Mutations at the interface of a nanobody and a Parabacteroides protein

The nanobody covers a mostly helical surface, rich in basic side chains, on a Lin1244/Lin1753-like N-terminal domain-containing protein from Parabacteroides. Every structure and every statement about binding here comes from computation, with no experimental measurement behind it.

The target sequence, which may be one domain of the protein, is: MSYKENYQRMIRRNKATGYAIYDCLLKAYRKHAESMDVSGITDRDISRISEMLLVSERWIRHILCKYHLFFVITDQYYPEEEWKDEETEV

The starting nanobody sequence is: QVKLEESGGGLVQAGGSLRLSCAASGSTDSLDLMGWFRQAPGKEREFVADIILDTGSTYYADSVKGRFTIYRDNYKNTVYLQMNSLKPEDTAVYYCNALDDLTRAEYWGQGTQVTVSS

Predicted structure:
């Protein structure tokens, strides 16, 4: 299943809350990159998003893990689109 | 409605192992997130482990990483918690939990006592 199809499936199942969680997750990841931090999305990021959106951490982790929109390295989450869109020129 | 039944609790010596089982019955077609929580006397219930039944993705509390393993049998709607290298601080009532993916309804089992003696 393609990334776009997976995203559409996530939105259909989770509605506006799914969109908000996904948007916050991407913003957290981008903030790391902007500060030259090589880390992915951490448990601290998940806790902060949970408090901000008033949704459980279990729901956020469910979004992170069910729809193949992110992958895990060493207990941190990385978006498939940004990592998988990296091109090999040549 | 969904009913969760835990089993496998008991008394064990420190360093020992137990396997907990949680069987789901009833209207289980849209259950997807199942897991374990525990509560020691005088303490708040704490998260132990989760599994997404569809993908097999797991998540563990830091206090149990490397010692506990959650896994599933989707045909039986049963989730297991293999607990190794048990410590006295693992003593608690362990509760199975399930989340319906469509309705977000949450279900709890009755709990099973795990007692780890030194």
């Amino acid at each position: 299943m393609s990334y776009k199809e997976n995203y559409q499936r996530m939105i259909r199942r989770n509605k506006a809350t799914g969109y908000a969680i996904y948007d916050c997750l991407l913003k957290a990841y981008r903030k790391h990159a902007e500060s030259m931090d090589v880390s992915g999305i951490t448990d601290r990021d998940i806790s902060r998003i949970s408090e901000m959106l008033l949704v459980s951490e279990r729901w956020i982790r469910h979004i992170l893990c069910k729809y193949h929109l992110f992958f895990v390295i060493t207990d941190q989450y990385y978006p498939e689109e940004e990592w998988k869109d990296e091109e090999t020129e040549v | 409605q969904v009913k969760l039944e835990e089993s496998g609790g008991g008394l064990v010596q420190a360093g020992g192992s137990l396997r907990l089982s949680c069987a789901a019955s009833g209207s289980t077609d849209s259950l997807d997130l199942m897991g374990w929580f525990r509560q020691a006397p005088g303490k708040e219930r704490e998260f132990v482990a989760d599994i997404i039944l569809d993908t097999g993705s797991t998540y563990y509390a830091d206090s149990v990483k490397g010692r506990f393993t959650i896994y599933r049998d989707n045909y039986k709607n049963t989730v297991y918690l293999q607990m190794n290298s048990l410590k006295p601080e693992d003593t608690a009532v362990y509760y199975c939990n399930a989340l319906d993916d469509l309705t977000r309804a949450e279900y709890w089992g009755q709990g099973t006592q795990v007692t780890v003696s030194s």

Residues are numbered sequentially along each chain, not by an antibody scheme. All mutations are in the binder, whose three antigen-binding loops are CDR1, CDR2 and CDR3.

The variant D54M+N97V comes out far behind the starting design in the prediction. Binder Asp54 in CDR2 forms a salt bridge with target Lys66, and binder Asn97 in CDR3 hydrogen-bonds to target Arg58. Methionine and valine side chains can make neither interaction, which may explain the loss, but the variant has no reliable modelled pose and the two effects cannot be separated.

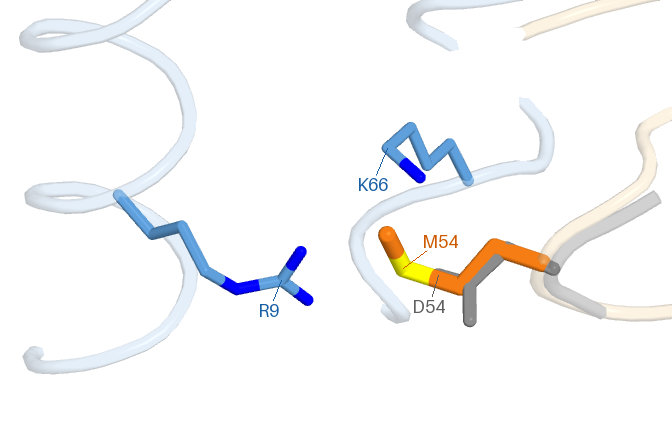
D54M near target Arg9 and Lys66, with the variant laid onto the earlier design's pose, the old side chain gray, the new one orange and target residues blue. Each close-up shows one of several predicted models, with close polar atoms joined by dashes; the text counts only contacts that most of the models share.

D32T+I52L is predicted to be deleterious relative to the starting design. Binder Asp32 in CDR1 hydrogen-bonds to target His62 and pairs with target Lys66, while binder Ile52 in CDR2 rests against target His62, Cys65 and Lys66. Threonine removes the negative charge, and leucine moves the branch point of a packed side chain. Either could matter, though the variant's placement is too uncertain to tell.

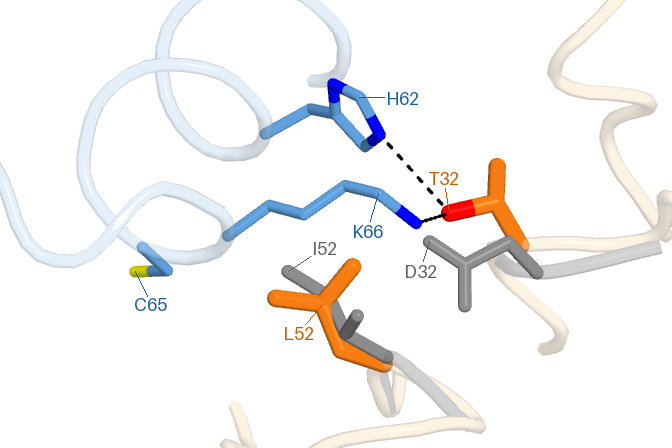
I52L and D32T beside target His62, Cys65 and Lys66.

With T55V+L102D, predicted affinity is higher, and this variant becomes the best design so far. In CDR3, binder Leu102 only lies against target Arg13, whereas Asp102 forms a salt bridge with it. In CDR2, binder Val55 keeps the contact that the similarly shaped threonine makes with target Lys66. Elsewhere, binder framework residue Phe47 gains contact with target Arg58, and binder Ile52 loses contact with target Cys65 and Lys66. The new charge pair is a plausible source of the gain, although neither mutation is tested alone.

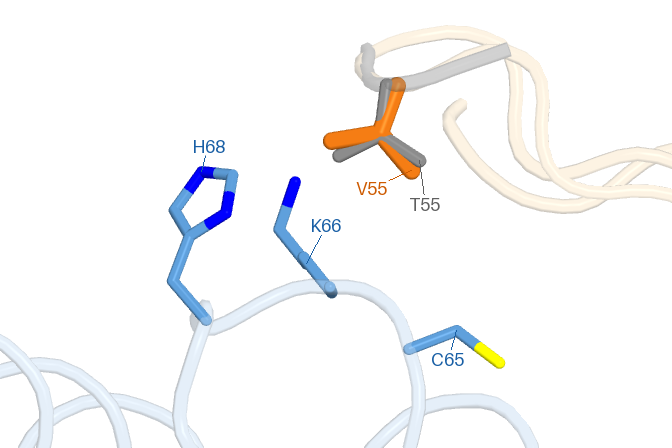
T55V with target Cys65, Lys66 and His68.

Adding Y59P+D102N puts the design far behind in the prediction. Binder Tyr59 in CDR2 hydrogen-bonds to target Asp43 and leans on target Arg61. Proline has neither its hydroxyl nor its aromatic ring, and it also constrains the backbone. Asparagine at binder position 102 keeps roughly the shape of aspartate but lacks the charge that pairs with target Arg13. No dependable pose shows which loss weighs more.

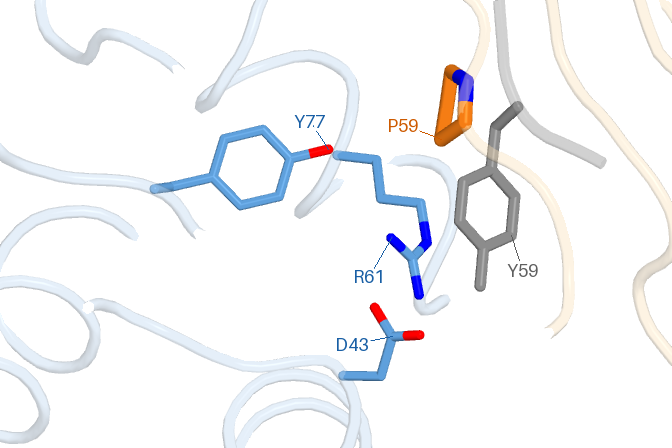
Y59P near target Asp43, Arg61 and Tyr77.

Predicted affinity is also much lower for I52F+Y59R. Phenylalanine adds bulk where binder Ile52 meets target His62. Arginine in place of binder Tyr59 could in principle pair with target Asp43, but it also brings a positive charge close to target Arg61. Crowding and repulsion are only possibilities, because the complex is not modelled with confidence.

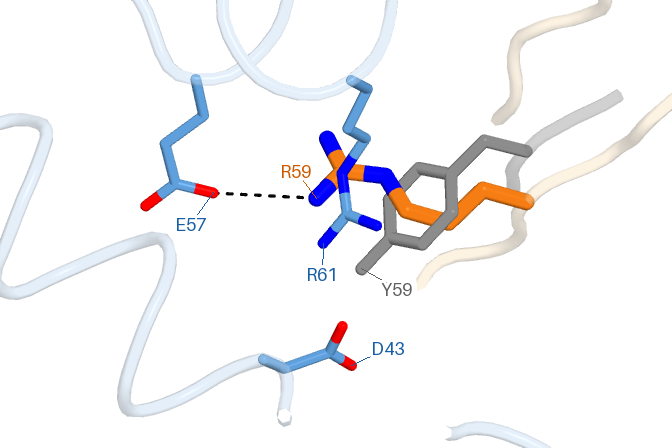
Y59R with target Asp43, Glu57 and Arg61.

V55P+E106D is predicted to be strongly deleterious. Binder Val55 sits against target Lys66, and a proline there may distort the CDR2 loop. Binder Glu106 in CDR3 forms a salt bridge with target Arg58, and aspartate offers the same charge with less reach. The variant's binding geometry is unresolved, so neither explanation can be checked.

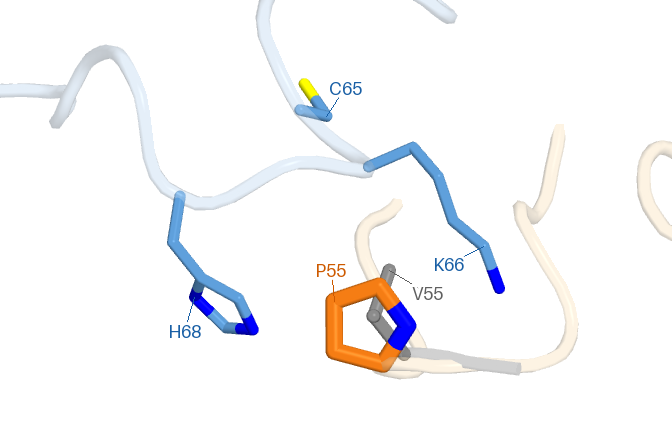
V55P beside target Cys65, Lys66 and His68.

Y59R+R104Y falls far behind the best design so far in the prediction. It again removes the binder tyrosine that spans target Asp43 and Arg61. It also replaces binder Arg104 in CDR3, which hydrogen-bonds to target Asn14 and lies against target Trp59. A long, flexible arginine suits a polar partner next to an aromatic ring, and a stiffer tyrosine may not reach both, though no trustworthy pose is available to show this.

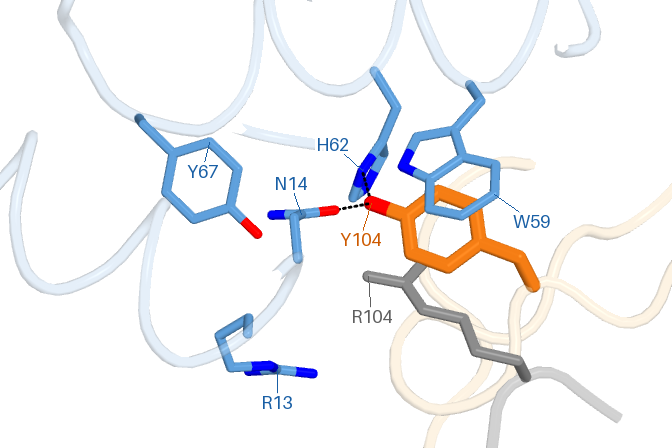
R104Y among target Arg13, Asn14, Trp59, His62 and Tyr67.

The single mutation D54S is predicted to be beneficial and is carried forward with T55V+L102D. The salt bridge from binder Asp54 to target Lys66 becomes a hydrogen bond from Ser54. A small, neutral polar group appears sufficient here, perhaps because binder Asp32 already offers that lysine a negative charge. The contacts alone do not explain why serine does better.

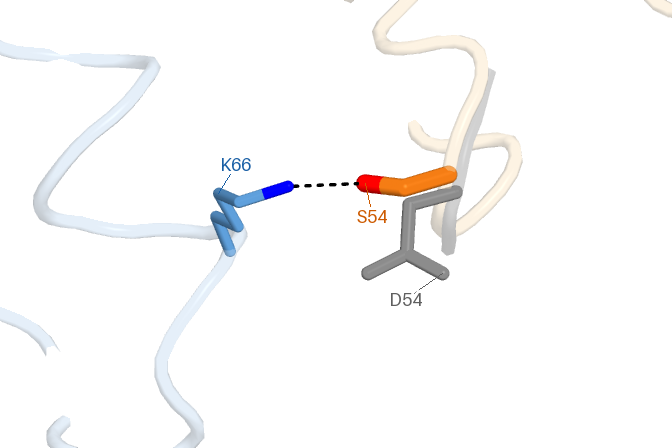
D54S next to target Lys66.

Against this new background, S54G+S57G has much lower predicted affinity. Both serines are in binder CDR2, where Ser54 hydrogen-bonds to target Lys66 and Ser57 touches target Cys65. Glycines remove these side chains and probably loosen the loop, which would fit the lack of a well-defined pose.

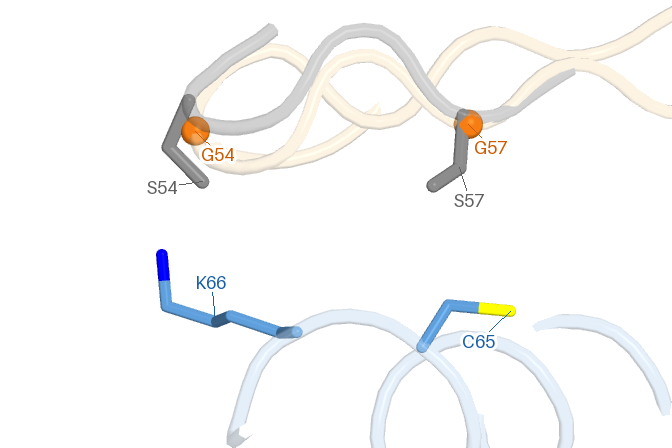
S54G and S57G near target Cys65 and Lys66, with the variant laid onto the earlier design's pose.

Y59N+N97D comes out far behind in the prediction. Binder Asn59 still touches target Arg61 but loses the hydrogen bond and packing that tyrosine makes with target Asp43. Binder Asp97 turns a hydrogen bond to target Arg58 into a salt bridge. That added charge pair does not rescue the variant: either the loss of tyrosine outweighs it, or the extra acid carries a cost of its own.

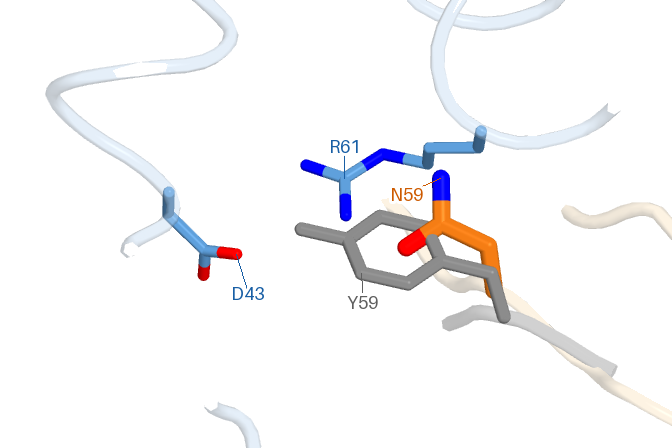
Y59N with target Asp43 and Arg61.

Y59S alone is predicted to be strongly deleterious. Serine keeps a hydroxyl but holds it much closer to the backbone, and the variant cannot be placed reliably on the target. This result isolates binder position 59 and suggests that the tyrosine ring matters, both to cover target Arg61 and to carry the hydroxyl out to target Asp43. The same reading fits the proline, arginine and asparagine variants.

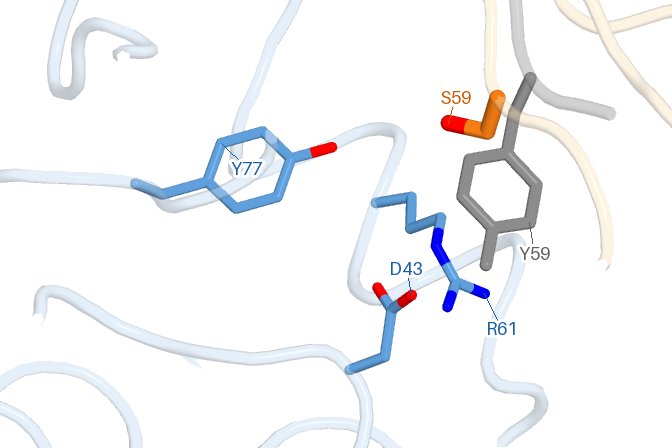
Y59S beside target Asp43, Arg61 and Tyr77.

For D50R+D102H, predicted affinity is much lower. Binder Asp50 in CDR2 forms a salt bridge with target Arg58, as binder Asp102 does with target Arg13. The mutations reverse the first charge and remove the second, which probably suits this basic surface poorly. The new contacts are unknown because the modelled pose is uncertain.

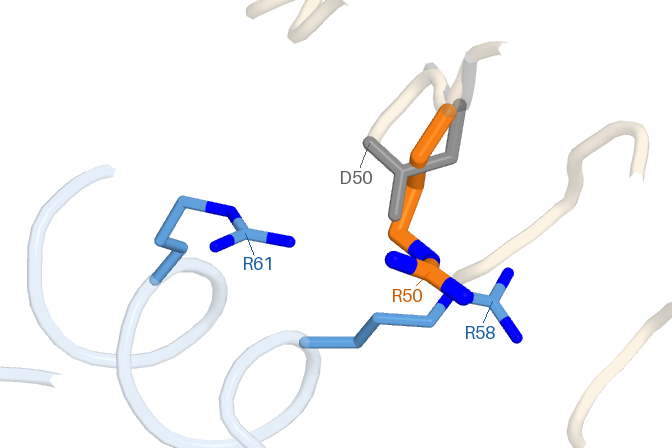
D50R near target Arg58 and Arg61, with the variant laid onto the earlier design's pose.

The prediction places L33F far behind the best design so far. Binder Leu33 in CDR1 rests on target Arg58, and the larger Phe33 reaches target His62 as well. Binder Asp50 also gains packing against target Arg58, but binder Phe47 loses it. The hydrogen bonds from binder Ser54 to target Lys66 and from binder Tyr59 to target Asp43 disappear. The ring seems to add local contact at the price of disturbing the wider interface.

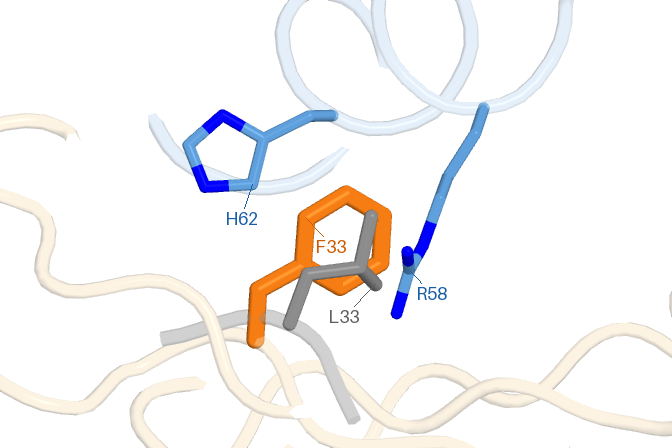
L33F with target Arg58 and His62.

M34V+L99I comes out ahead in the prediction, and both mutations join the best design so far. In CDR1, binder Val34 only grazes target Arg58, as the methionine does. In CDR3, binder Leu99 has no consistent target contact, while Ile99 brushes target Arg58 and Trp59. Binder Leu33 now also reaches target His62. The direct contacts explain little, so the two beta-branched side chains may act by adjusting how the loops sit. Their separate contributions are unknown.

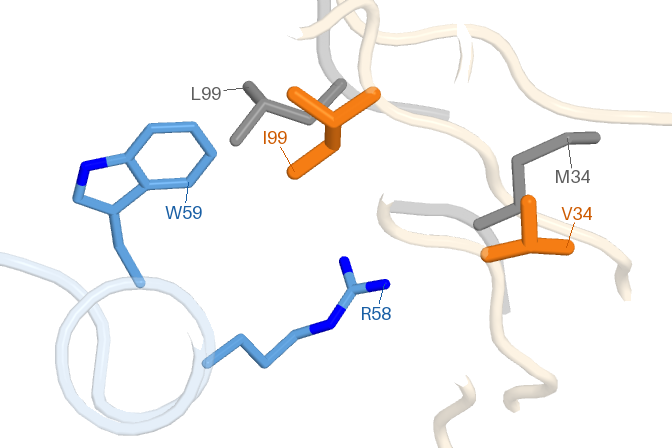
L99I and M34V near target Arg58 and Trp59.

E106S is predicted to be neutral and is not kept. Binder Glu106, which forms a salt bridge with target Arg58 in earlier designs, makes only a marginal contact with it by this stage, and Ser106 has no persistent partner on the target. The acid appears to contribute little in this background.

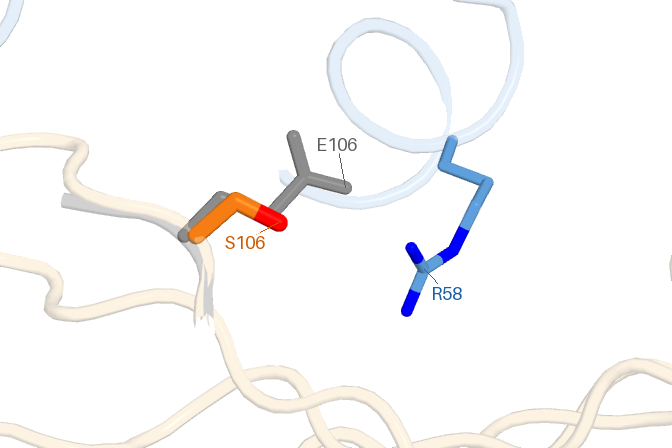
E106S and target Arg58.

D32E+E106Q lowers predicted affinity. Binder Glu32 keeps the salt bridge to target Lys66 and lies along it, but loses the hydrogen bond that aspartate makes to target His62. Binder Gln106 gives up the faint contact with target Arg58. Around them, binder Ile52 gains contact with target Cys65 and binder Asp101 hydrogen-bonds to target His62, while binder Leu33 leaves that histidine and binder Ser54 loses its hydrogen bond to target Lys66. Since serine is tolerated at position 106, the longer acid at position 32 is the likelier cause, although it is not isolated.

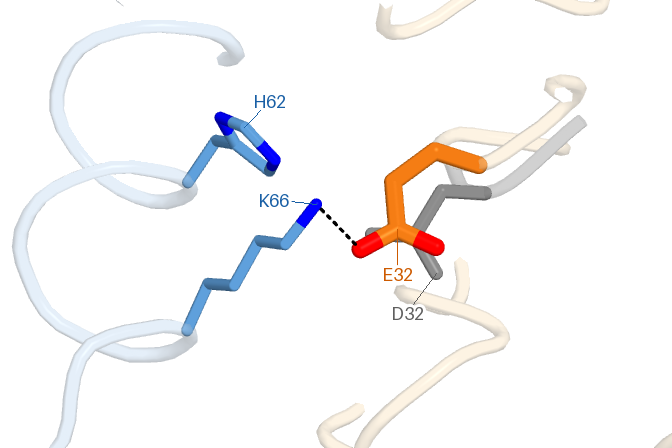
D32E beside target His62 and Lys66.

S54Y+D102L comes out behind in the prediction. Binder Tyr54 makes only glancing contact with target Lys66 in place of serine's hydrogen bond, and binder Leu102 hardly meets target Arg13 where aspartate forms a salt bridge. Binder Asp32 gains packing against target Lys66, evidently without making up the difference. The result is consistent with these basic residues preferring compact polar partners at the two positions.

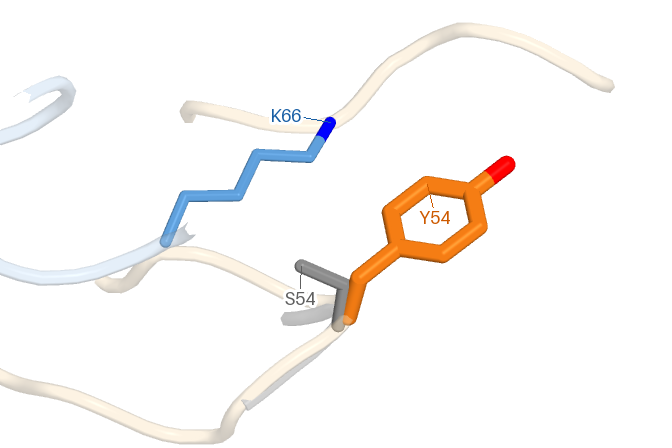
S54Y next to target Lys66.

The best design overall carries M34V+D54S+T55V+L99I+L102D. It comes out far ahead of the starting design in the prediction, and its interface is modelled with confidence.

Its sequence is: QVKLEESGGGLVQAGGSLRLSCAASGSTDSLDLVGWFRQAPGKEREFVADIILSVGSTYYADSVKGRFTIYRDNYKNTVYLQMNSLKPEDTAVYYCNAIDDDTRAEYWGQGTQVTVSS

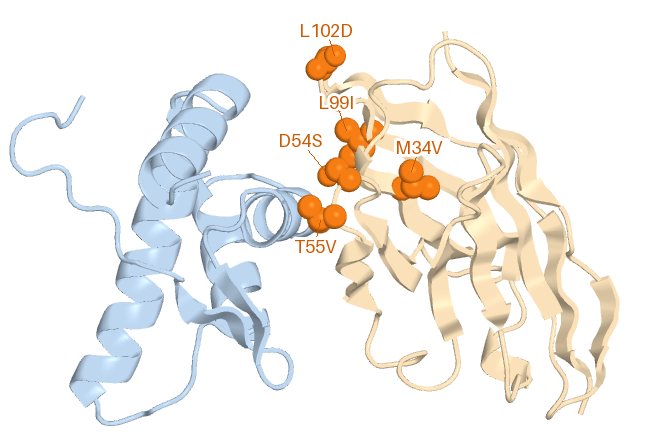
The whole final complex, with the target pale blue, the binder pale orange and the side chains that differ from the start shown as orange spheres.

The predictions favor a binder that meets this basic surface with well-placed acids and small polar groups. Target Arg58 is held by binder Asp50 and Asn97, with binder Leu33 and framework Phe37 packed against it. Target Lys66 pairs with binder Asp32 and Asp101, hydrogen-bonds to binder Ser54 and touches binder Val55. Target Arg13 pairs with binder Asp101 and Asp102. More negative charge is not always favored, since serine does better than aspartate at binder position 54 and about as well as glutamate at position 106.

The predictions also favor tyrosine at binder position 59 to span target Asp43 and Arg61, and leucine over phenylalanine at position 33. Single mutations support both preferences. Paired mutations give weaker support for a short acid at binder position 32 and isoleucine at 52 beside target His62, serine at 57 against target Cys65, arginine at 104 across target Asn14 and Trp59, and beta-branched hydrophobic residues at 34 and 99. The changes to avoid in the binder, according to the predictions, are replacing Tyr59, putting aromatic bulk at positions 33, 52 or 54, facing the target's arginines with positive charge, and introducing proline or paired glycines at the CDR2 contact positions.